The surface this binder covers on the centrosomal protein of 44 kDa (CEP44) has three parts: a helical face rich in alanine and serine, an adjoining loop with an exposed phenylalanine and acidic residues nearby, and a stretch near the end of the target sequence. Structures and outcomes here are all computed, so every statement about binding is a prediction from a modeled interface, with no measurement behind it.

Target sequence: MATGDIKNNLRKLQSEIKLLKYPETADVAGLSKGVPTAFLPIYHYAFTQYSSAVAAKIAEMDIELFGKSDLRFMEAVYKILRDMFKYKPLISKDQFFSSGFAERKVIMTTEILGLIRAKKKELQPTPRGSTSLRVNSSMDSLNSVSFIRYCK

Starting binder: MRRAIRRLRIALRIFKRKIRIIKRDRDSERRRYQYRALEGFMFNLIDYIVEEFGLSDETRREMREAVRREIDRVIRRLEREE

Co-folded model of the target and the binder:
């Protein structure tokens, strides 16, 4: 549903991008025109790089984000939105890749980034008191050897 | 401790599976990009497990380094195939 104020919607999206600490310069002109390639890097970051907790939860799902074309990647993202977030997208996958729908794409992306940030908070371990970086070294050595051997 | 080891073994299995998936992509530039994206994904997963079970910074560092070494290996192999 378009609100008729793309400037305000874009301002909200840029705020969410900053809150995610997105490390690149967003293509704001492309976002305002609904260009899919302006959005895709933001989705890649949000779902695979932003949060350890979210990445761990996605790893538990039978949904693959890697080795996919842009279309298949967004297909997977839409499945995650349904299954993990119970979110109904404002536009279809086909509409996401078509020209136009800029305001709806901006609104949807803003909502999705908010969902990702909220999920991170929900999953955040509670490191109250002495969350320790000082685990017993003998235990640490055992863990490290196992993972290293397997990677060989 | 046993739970932490199990979680790390699952993470490793995920890593190896995703390496195989990326290898099947015929676009070498997309493969290279995806290998680096997988490296970041695995760093996040390792960090989460380390935080969840209170593991040491040394454990975090060694596991990240093991991931980096394997990613470097597959990228070097990709470059030789070109």

The binder is an 82-residue, three-helix minibinder. At the start, its helix 2 lies along the target's helical face from Thr48 to Ala59, helix 1 reaches target Glu64 and Phe66, and helices 1 and 3 both meet the region around target Phe147. Each mutant is built on and compared with the template, meaning the best design so far. Mutations always refer to binder residues.

Tyr48 to Ala with Met63 to Leu, compared with the template, is predicted to reduce affinity. In the template, Tyr48 on helix 2 covers target Ser52, Ala53 and Ala56, while Met63 on helix 3 rests against target Phe147. The mutant cannot be placed reliably on the target. Small target side chains leave room for a broad ring, which alanine cannot replace, though the methionine change may contribute too.

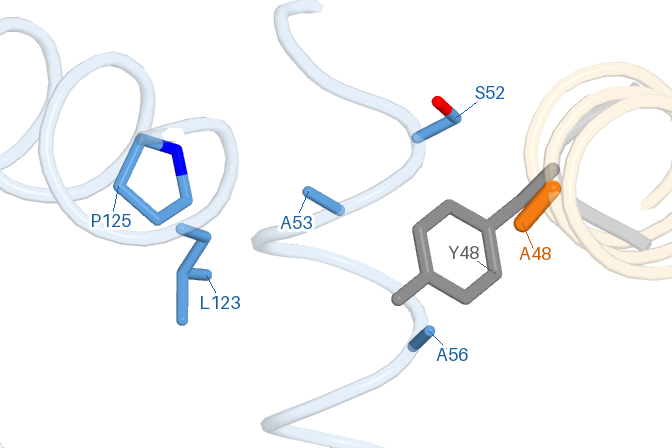
Tyr48 to Ala beside target Ser52, Ala53 and Ala56, with the old side chain gray, the new one orange and the target's residues blue. Here and below, any dashes link polar atoms that lie close in one sampled model; some don't hold up in repeat predictions, and the text doesn't count them.

Asp25 to Leu is flagged as a possible large affinity gain. This position, in the loop after helix 1, only grazes target Gly67 as aspartate but packs against it as leucine. Glycine leaves its backbone exposed, and a medium-sized nonpolar side chain can probably cover it without the cost of stripping water from a charge. The mutant becomes the template, despite losing binder Glu62's hydrogen bond to target Ser144 and binder Ala66's contact with target Phe147.

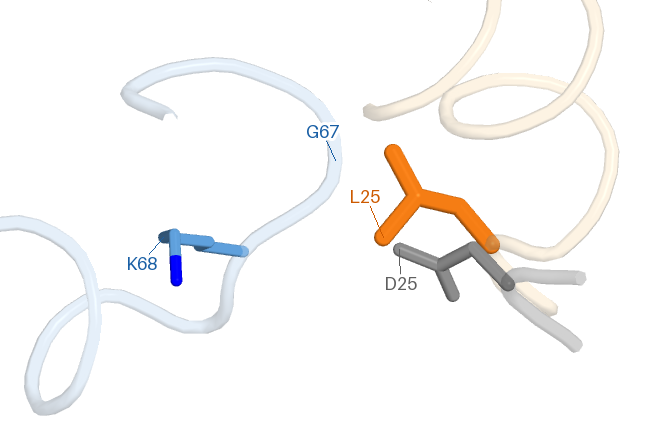
Asp25 to Leu beside target Gly67 and Lys68.

If Arg17 goes to Phe and Met63 to Glu, binding is likely to be much poorer. Arg17 on helix 1 gives up a salt bridge with target Glu64, and Met63 gives up its packing against target Phe147. Neither replacement finds a lasting partner, and the binder sits differently. Both swaps look mismatched: a ring cannot pair with an acid, and a carboxylate makes a poor cover for a ring.

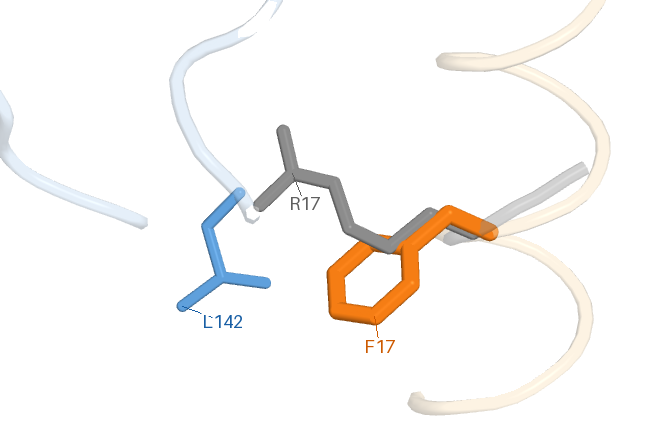
Arg17 to Phe with target Leu142, the old binder laid onto the new pose.

Phe41 to Asp plus Glu58 to Ala versus the template: a large predicted advantage to the template. Phe41, in the middle of helix 2, touches target Thr48, Ala55, Ala59 and Phe66, linking the helical face to the loop. Glu58 on helix 3 has no regular partner on the target. The mutant has no dependable docked position, and the likelier cause is a short, charged side chain in that largely nonpolar hollow.

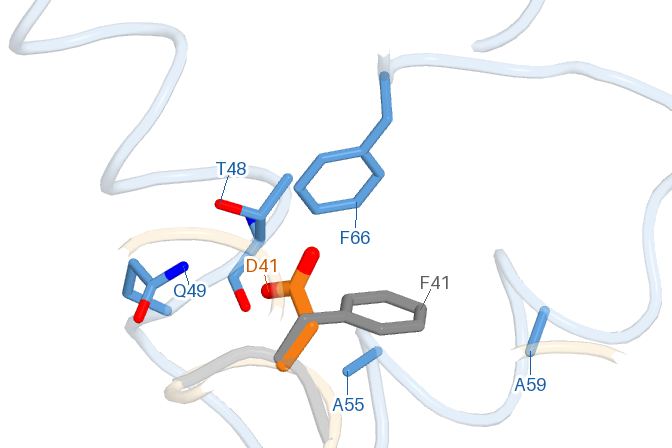
Phe41 to Asp among target Thr48, Ala55, Ala59 and Phe66, the mutant laid onto the template's pose.

When Glu62 to Asp and Val67 to Glu are introduced, the modeled complex is much weaker. These helix 3 residues lie against target Ile148 and Phe147, respectively, in the template, and the mutant's placement is uncertain. Aspartate has less reach and suits a helix less well than glutamate, while the new Glu67 brings charge to a hydrophobic contact. Either could be responsible.

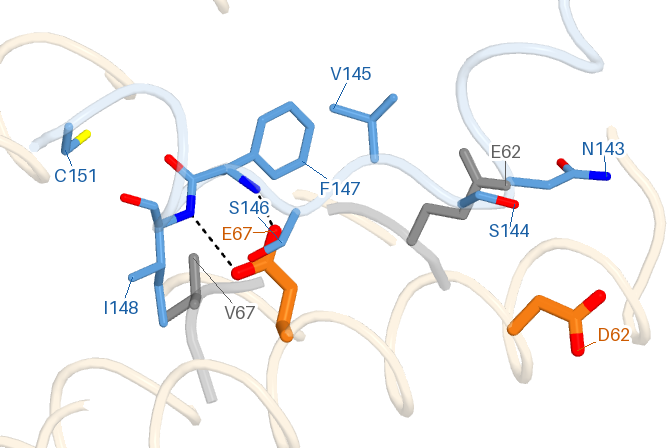
Val67 to Glu and Glu62 to Asp near target Ser144, Phe147 and Ile148.

Ile21 to Gly with Met42 to Ala is predicted to reduce affinity sharply. Ile21 on helix 1 leans on target Glu64 and Gly67, whereas Met42 on helix 2 just brushes target Phe147. No convincing complex emerges. Glycine removes the side chain that meets the target loop and tends to loosen a helix, and trimming the methionine may also weaken the binder's own packing.

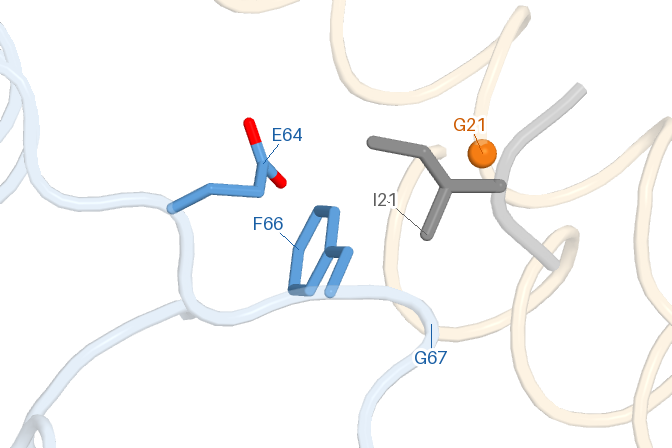
Ile21 to Gly beside target Glu64, Phe66 and Gly67.

The flag on Gly40 to Tyr with Ser56 to Glu is a possible large affinity loss. Gly40 on helix 2 hardly reaches target Gln49, and tyrosine does pack there. However, binder Ala37 loses its hydrogen bond to Gln49 and binder Asn44 loses its bond to the target's Thr48 backbone, suggesting that the ring nudges the helix out of place. In the loop before helix 3, Ser56's hydrogen bond to target Asp140 gives way to two negative charges close together. Binder Ala66 regains target Phe147, evidently too little to compensate.

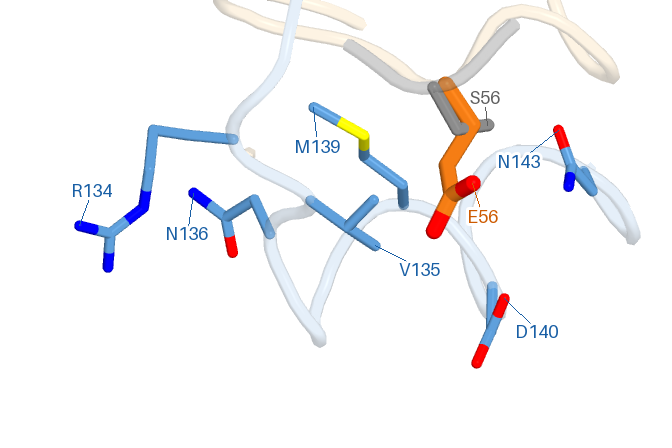
Ser56 to Glu near target Met139, Asp140 and Asn143.

With Leu45 to Met and Arg69 to Tyr, expect much poorer binding. Leu45 on helix 2 sits against target Ala56, and Arg69 on helix 3 makes only glancing contact with target Lys152. The mutant does not dock with any certainty. Flexible methionine may fit less snugly than branched leucine, but these contacts do not really explain so large a drop.

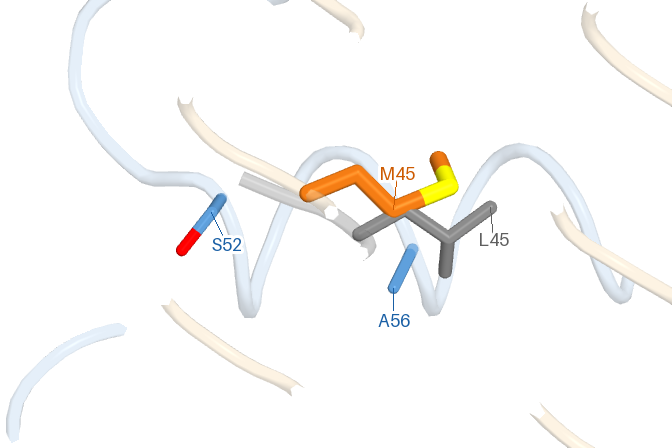
Leu45 to Met beside target Ser52 and Ala56.

Set Leu25 to Glu plus Ala37 to Phe against the template, and the prediction strongly favors the template. Glu25 loses the packing on target Gly67, consistent with the earlier aspartate doing worse than leucine. On helix 2, Phe37 keeps alanine's backbone hydrogen bond to target Gln49 and adds packing against target His44 and Gln49. Extra contact does not guarantee a better design, although the glutamate could be masking whatever the ring does.

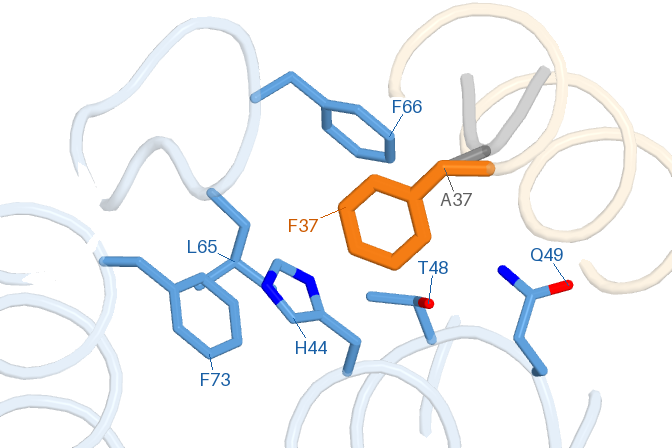
Ala37 to Phe near target His44, Thr48, Gln49 and Phe66.

When Ile10 to Arg and Lys16 to Arg are introduced, the complex is predicted to be tighter. Both are on helix 1. Ile10 has no consistent target contact, but arginine reaches target Glu60 and packs against it, plausibly helped by their opposite charges. Arg16 lies against target Tyr150 as the lysine did, and its flat guanidinium group may suit the ring better. Binder Ala66 also recovers target Phe147. The credit cannot be divided, and both arginines join the template.

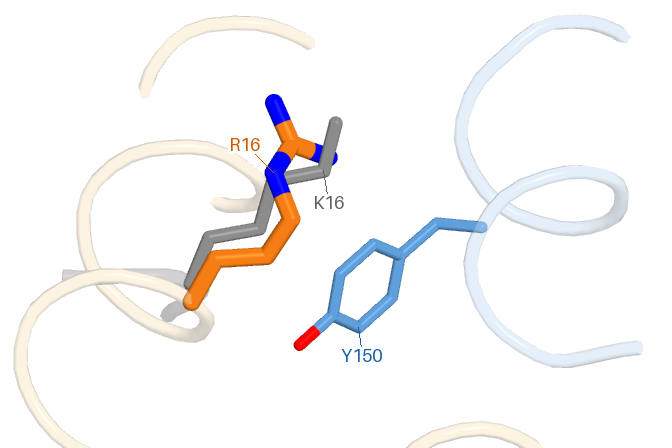
Lys16 to Arg beside target Tyr150.

Arg30 to Lys with Phe53 to His is predicted to leave affinity about where it is. Arg30 on helix 2 hydrogen-bonds to the backbone of target Lys68 and forms a salt bridge with target Asp70, and lysine keeps neither. Position 53, at the end of that helix, stays clear of the target with either side chain. Elsewhere, binder Ile21 picks up target Gly67, while binder Arg7 loses its salt bridge to target Glu60. These exposed charge pairs may be worth little, or other changes may offset their loss. The template stays as it is.

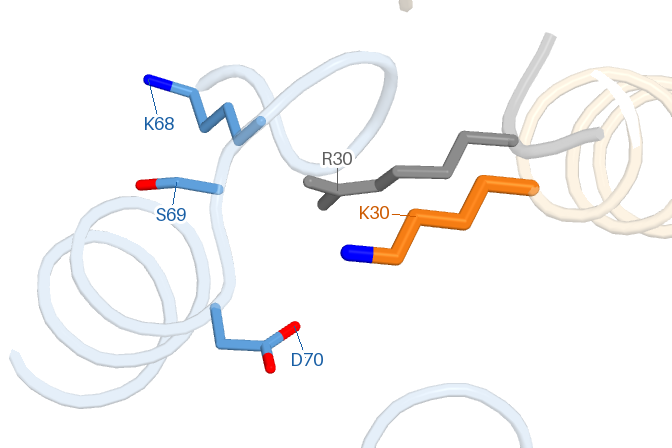
Arg30 to Lys near target Lys68, Ser69 and Asp70.

Leu25 to Phe with Tyr48 to Gln draws a flag for a possible large affinity loss. The template has Leu25 on target Gly67 and Tyr48 spread over target Ser52, Ala53, Ala56 and Pro125, while the mutant lacks a trustworthy pose. Glutamine, like alanine before it, has no ring to cover that patch, and phenylalanine may be too bulky for the glycine contact. Neither mutation is tested alone.

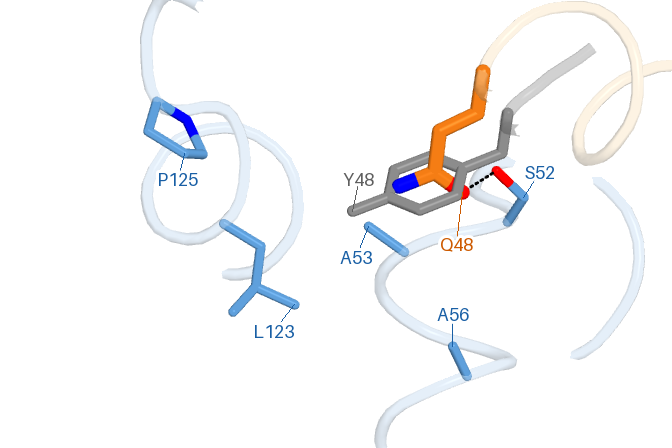
Tyr48 to Gln beside target Ser52, Ala53, Ala56 and Pro125.

If Arg7 goes to Tyr and Arg69 to Phe, binding is likely to be poorer. On helix 1, Tyr7 loses the salt bridge to target Glu60 and finds nothing in its place. Phe69 packs against target Lys152, where the arginine now has no stable contact. Helix 1 gains contacts with target Gly67, Tyr150 and Cys151, but binder Ala37 loses its bond to target Gln49, and binder Tyr48 slips off target Ala53 and Pro125. The gains around the edge seem not to repay a poorer fit along helix 2.

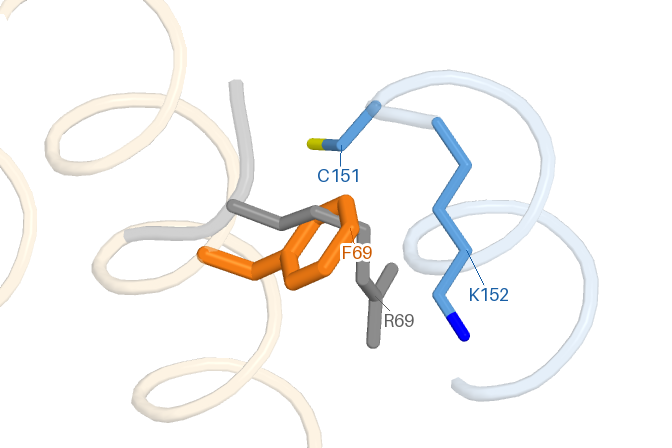
Arg69 to Phe beside target Cys151 and Lys152.

Ala37 to Asp versus the template: the template has a large predicted advantage. Ala37 hydrogen-bonds to target Gln49 through its backbone, which aspartate could do in principle, yet the mutant finds no reliable binding position. This single mutation pins the loss on the side chain. The helix probably runs too close to the target here to accommodate a carboxylate and its water.

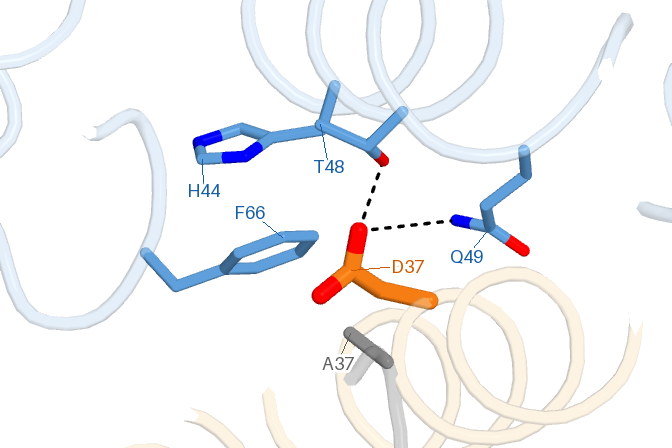
Ala37 to Asp near target His44, Thr48, Gln49 and Phe66.

Introduce Ile5 to Val and Asn44 to Asp, and the predicted complex is much weaker. Ile5 on helix 1 touches target Leu142. Asn44 on helix 2 hydrogen-bonds to the backbone of target Gln49 and Ser52 and nestles against target Ser51 and Ser52. The mutant's docking is unresolved. Asparagine can donate hydrogen bonds to backbone carbonyls and aspartate cannot, making that swap the stronger suspect, though valine also shortens a nonpolar contact.

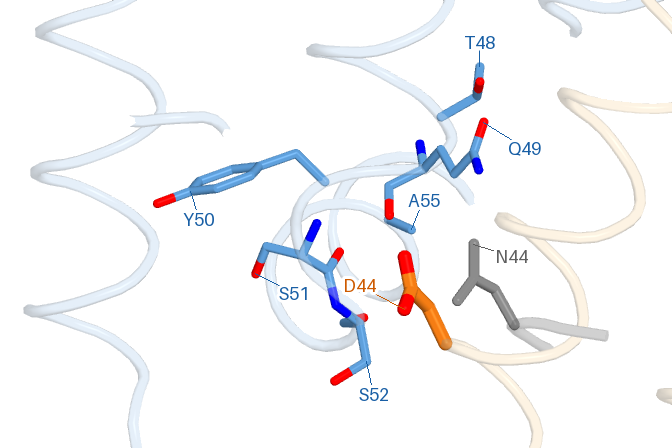
Asn44 to Asp near target Thr48, Gln49, Ser51 and Ser52.

Gln34 to Glu with Phe53 to His, compared with the template, is predicted to enhance affinity. Glu34 on helix 2 keeps glutamine's packing on target Phe66 and its hydrogen bond to the target's Gly67 backbone, and position 53 still has no steady partner. The pose shifts, with binder Arg16 gaining target Cys151 and binder Ala66 leaving target Phe147. The contacts offer no clear explanation, and His53's earlier appearance in a tie does not settle which mutation helps. Both are kept.

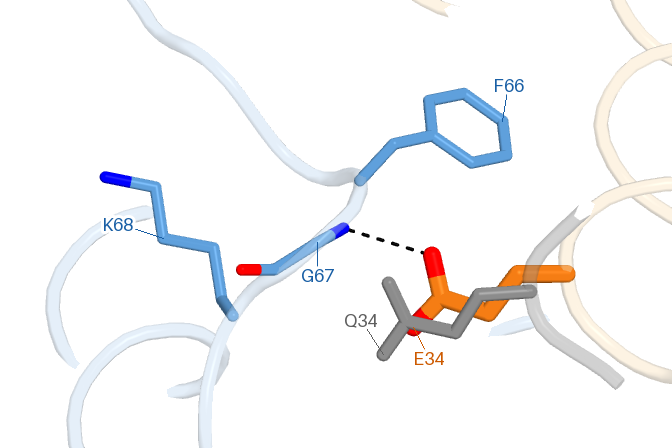
Gln34 to Glu beside target Phe66, Gly67 and Lys68.

That mutant is the best design overall, carrying Ile10 to Arg, Lys16 to Arg, Asp25 to Leu, Gln34 to Glu and Phe53 to His. Its interface is modeled with confidence, and it is predicted to bind far better than the starting binder.

Final binder: MRRAIRRLRRALRIFRRKIRIIKRLRDSERRRYEYRALEGFMFNLIDYIVEEHGLSDETRREMREAVRREIDRVIRRLEREE

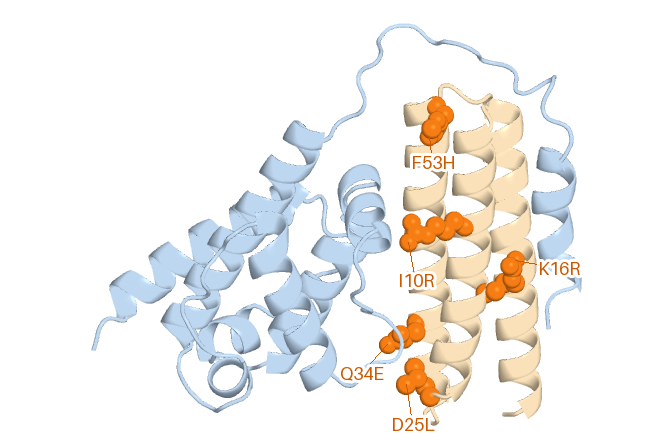
The whole final complex, with the target pale blue, the binder pale orange and side chains that differ from the start as orange spheres.

On the target's helical face, the predictions favor a closely seated helix 2. That means small, uncharged Ala37 by target Gln49, aromatic Phe41 between target Ala55, Ala59 and Phe66, a hydrogen-bond donor at Asn44, Leu45 on target Ala56, and Tyr48's ring over target Ser52, Ala53 and Pro125. For the target's Glu64 to Gly67 loop, they favor nonpolar cover from binder Ile21, Ile22, Leu25 and Leu38, with Glu34 bonding to the backbone. Basic binder residues suit the acidic rim: Arg7 at target Glu60, Lys18 at target Glu64 and, less decisively, Arg30 at target Asp70. Contacts around target Phe147 vary between designs and end up carried by binder Leu12, Phe15 and Arg16.

The predictions disfavor acids at binder positions 25, 37, 41 and 44, against target Phe147 or beside target Asp140. They also argue against losing the ring at position 48 or adding bulk that disturbs helix 2. Only Asp25 to Leu and Ala37 to Asp are tested singly, so those are the firmest lessons, and the rest are inferred from paired mutations and modeled contacts.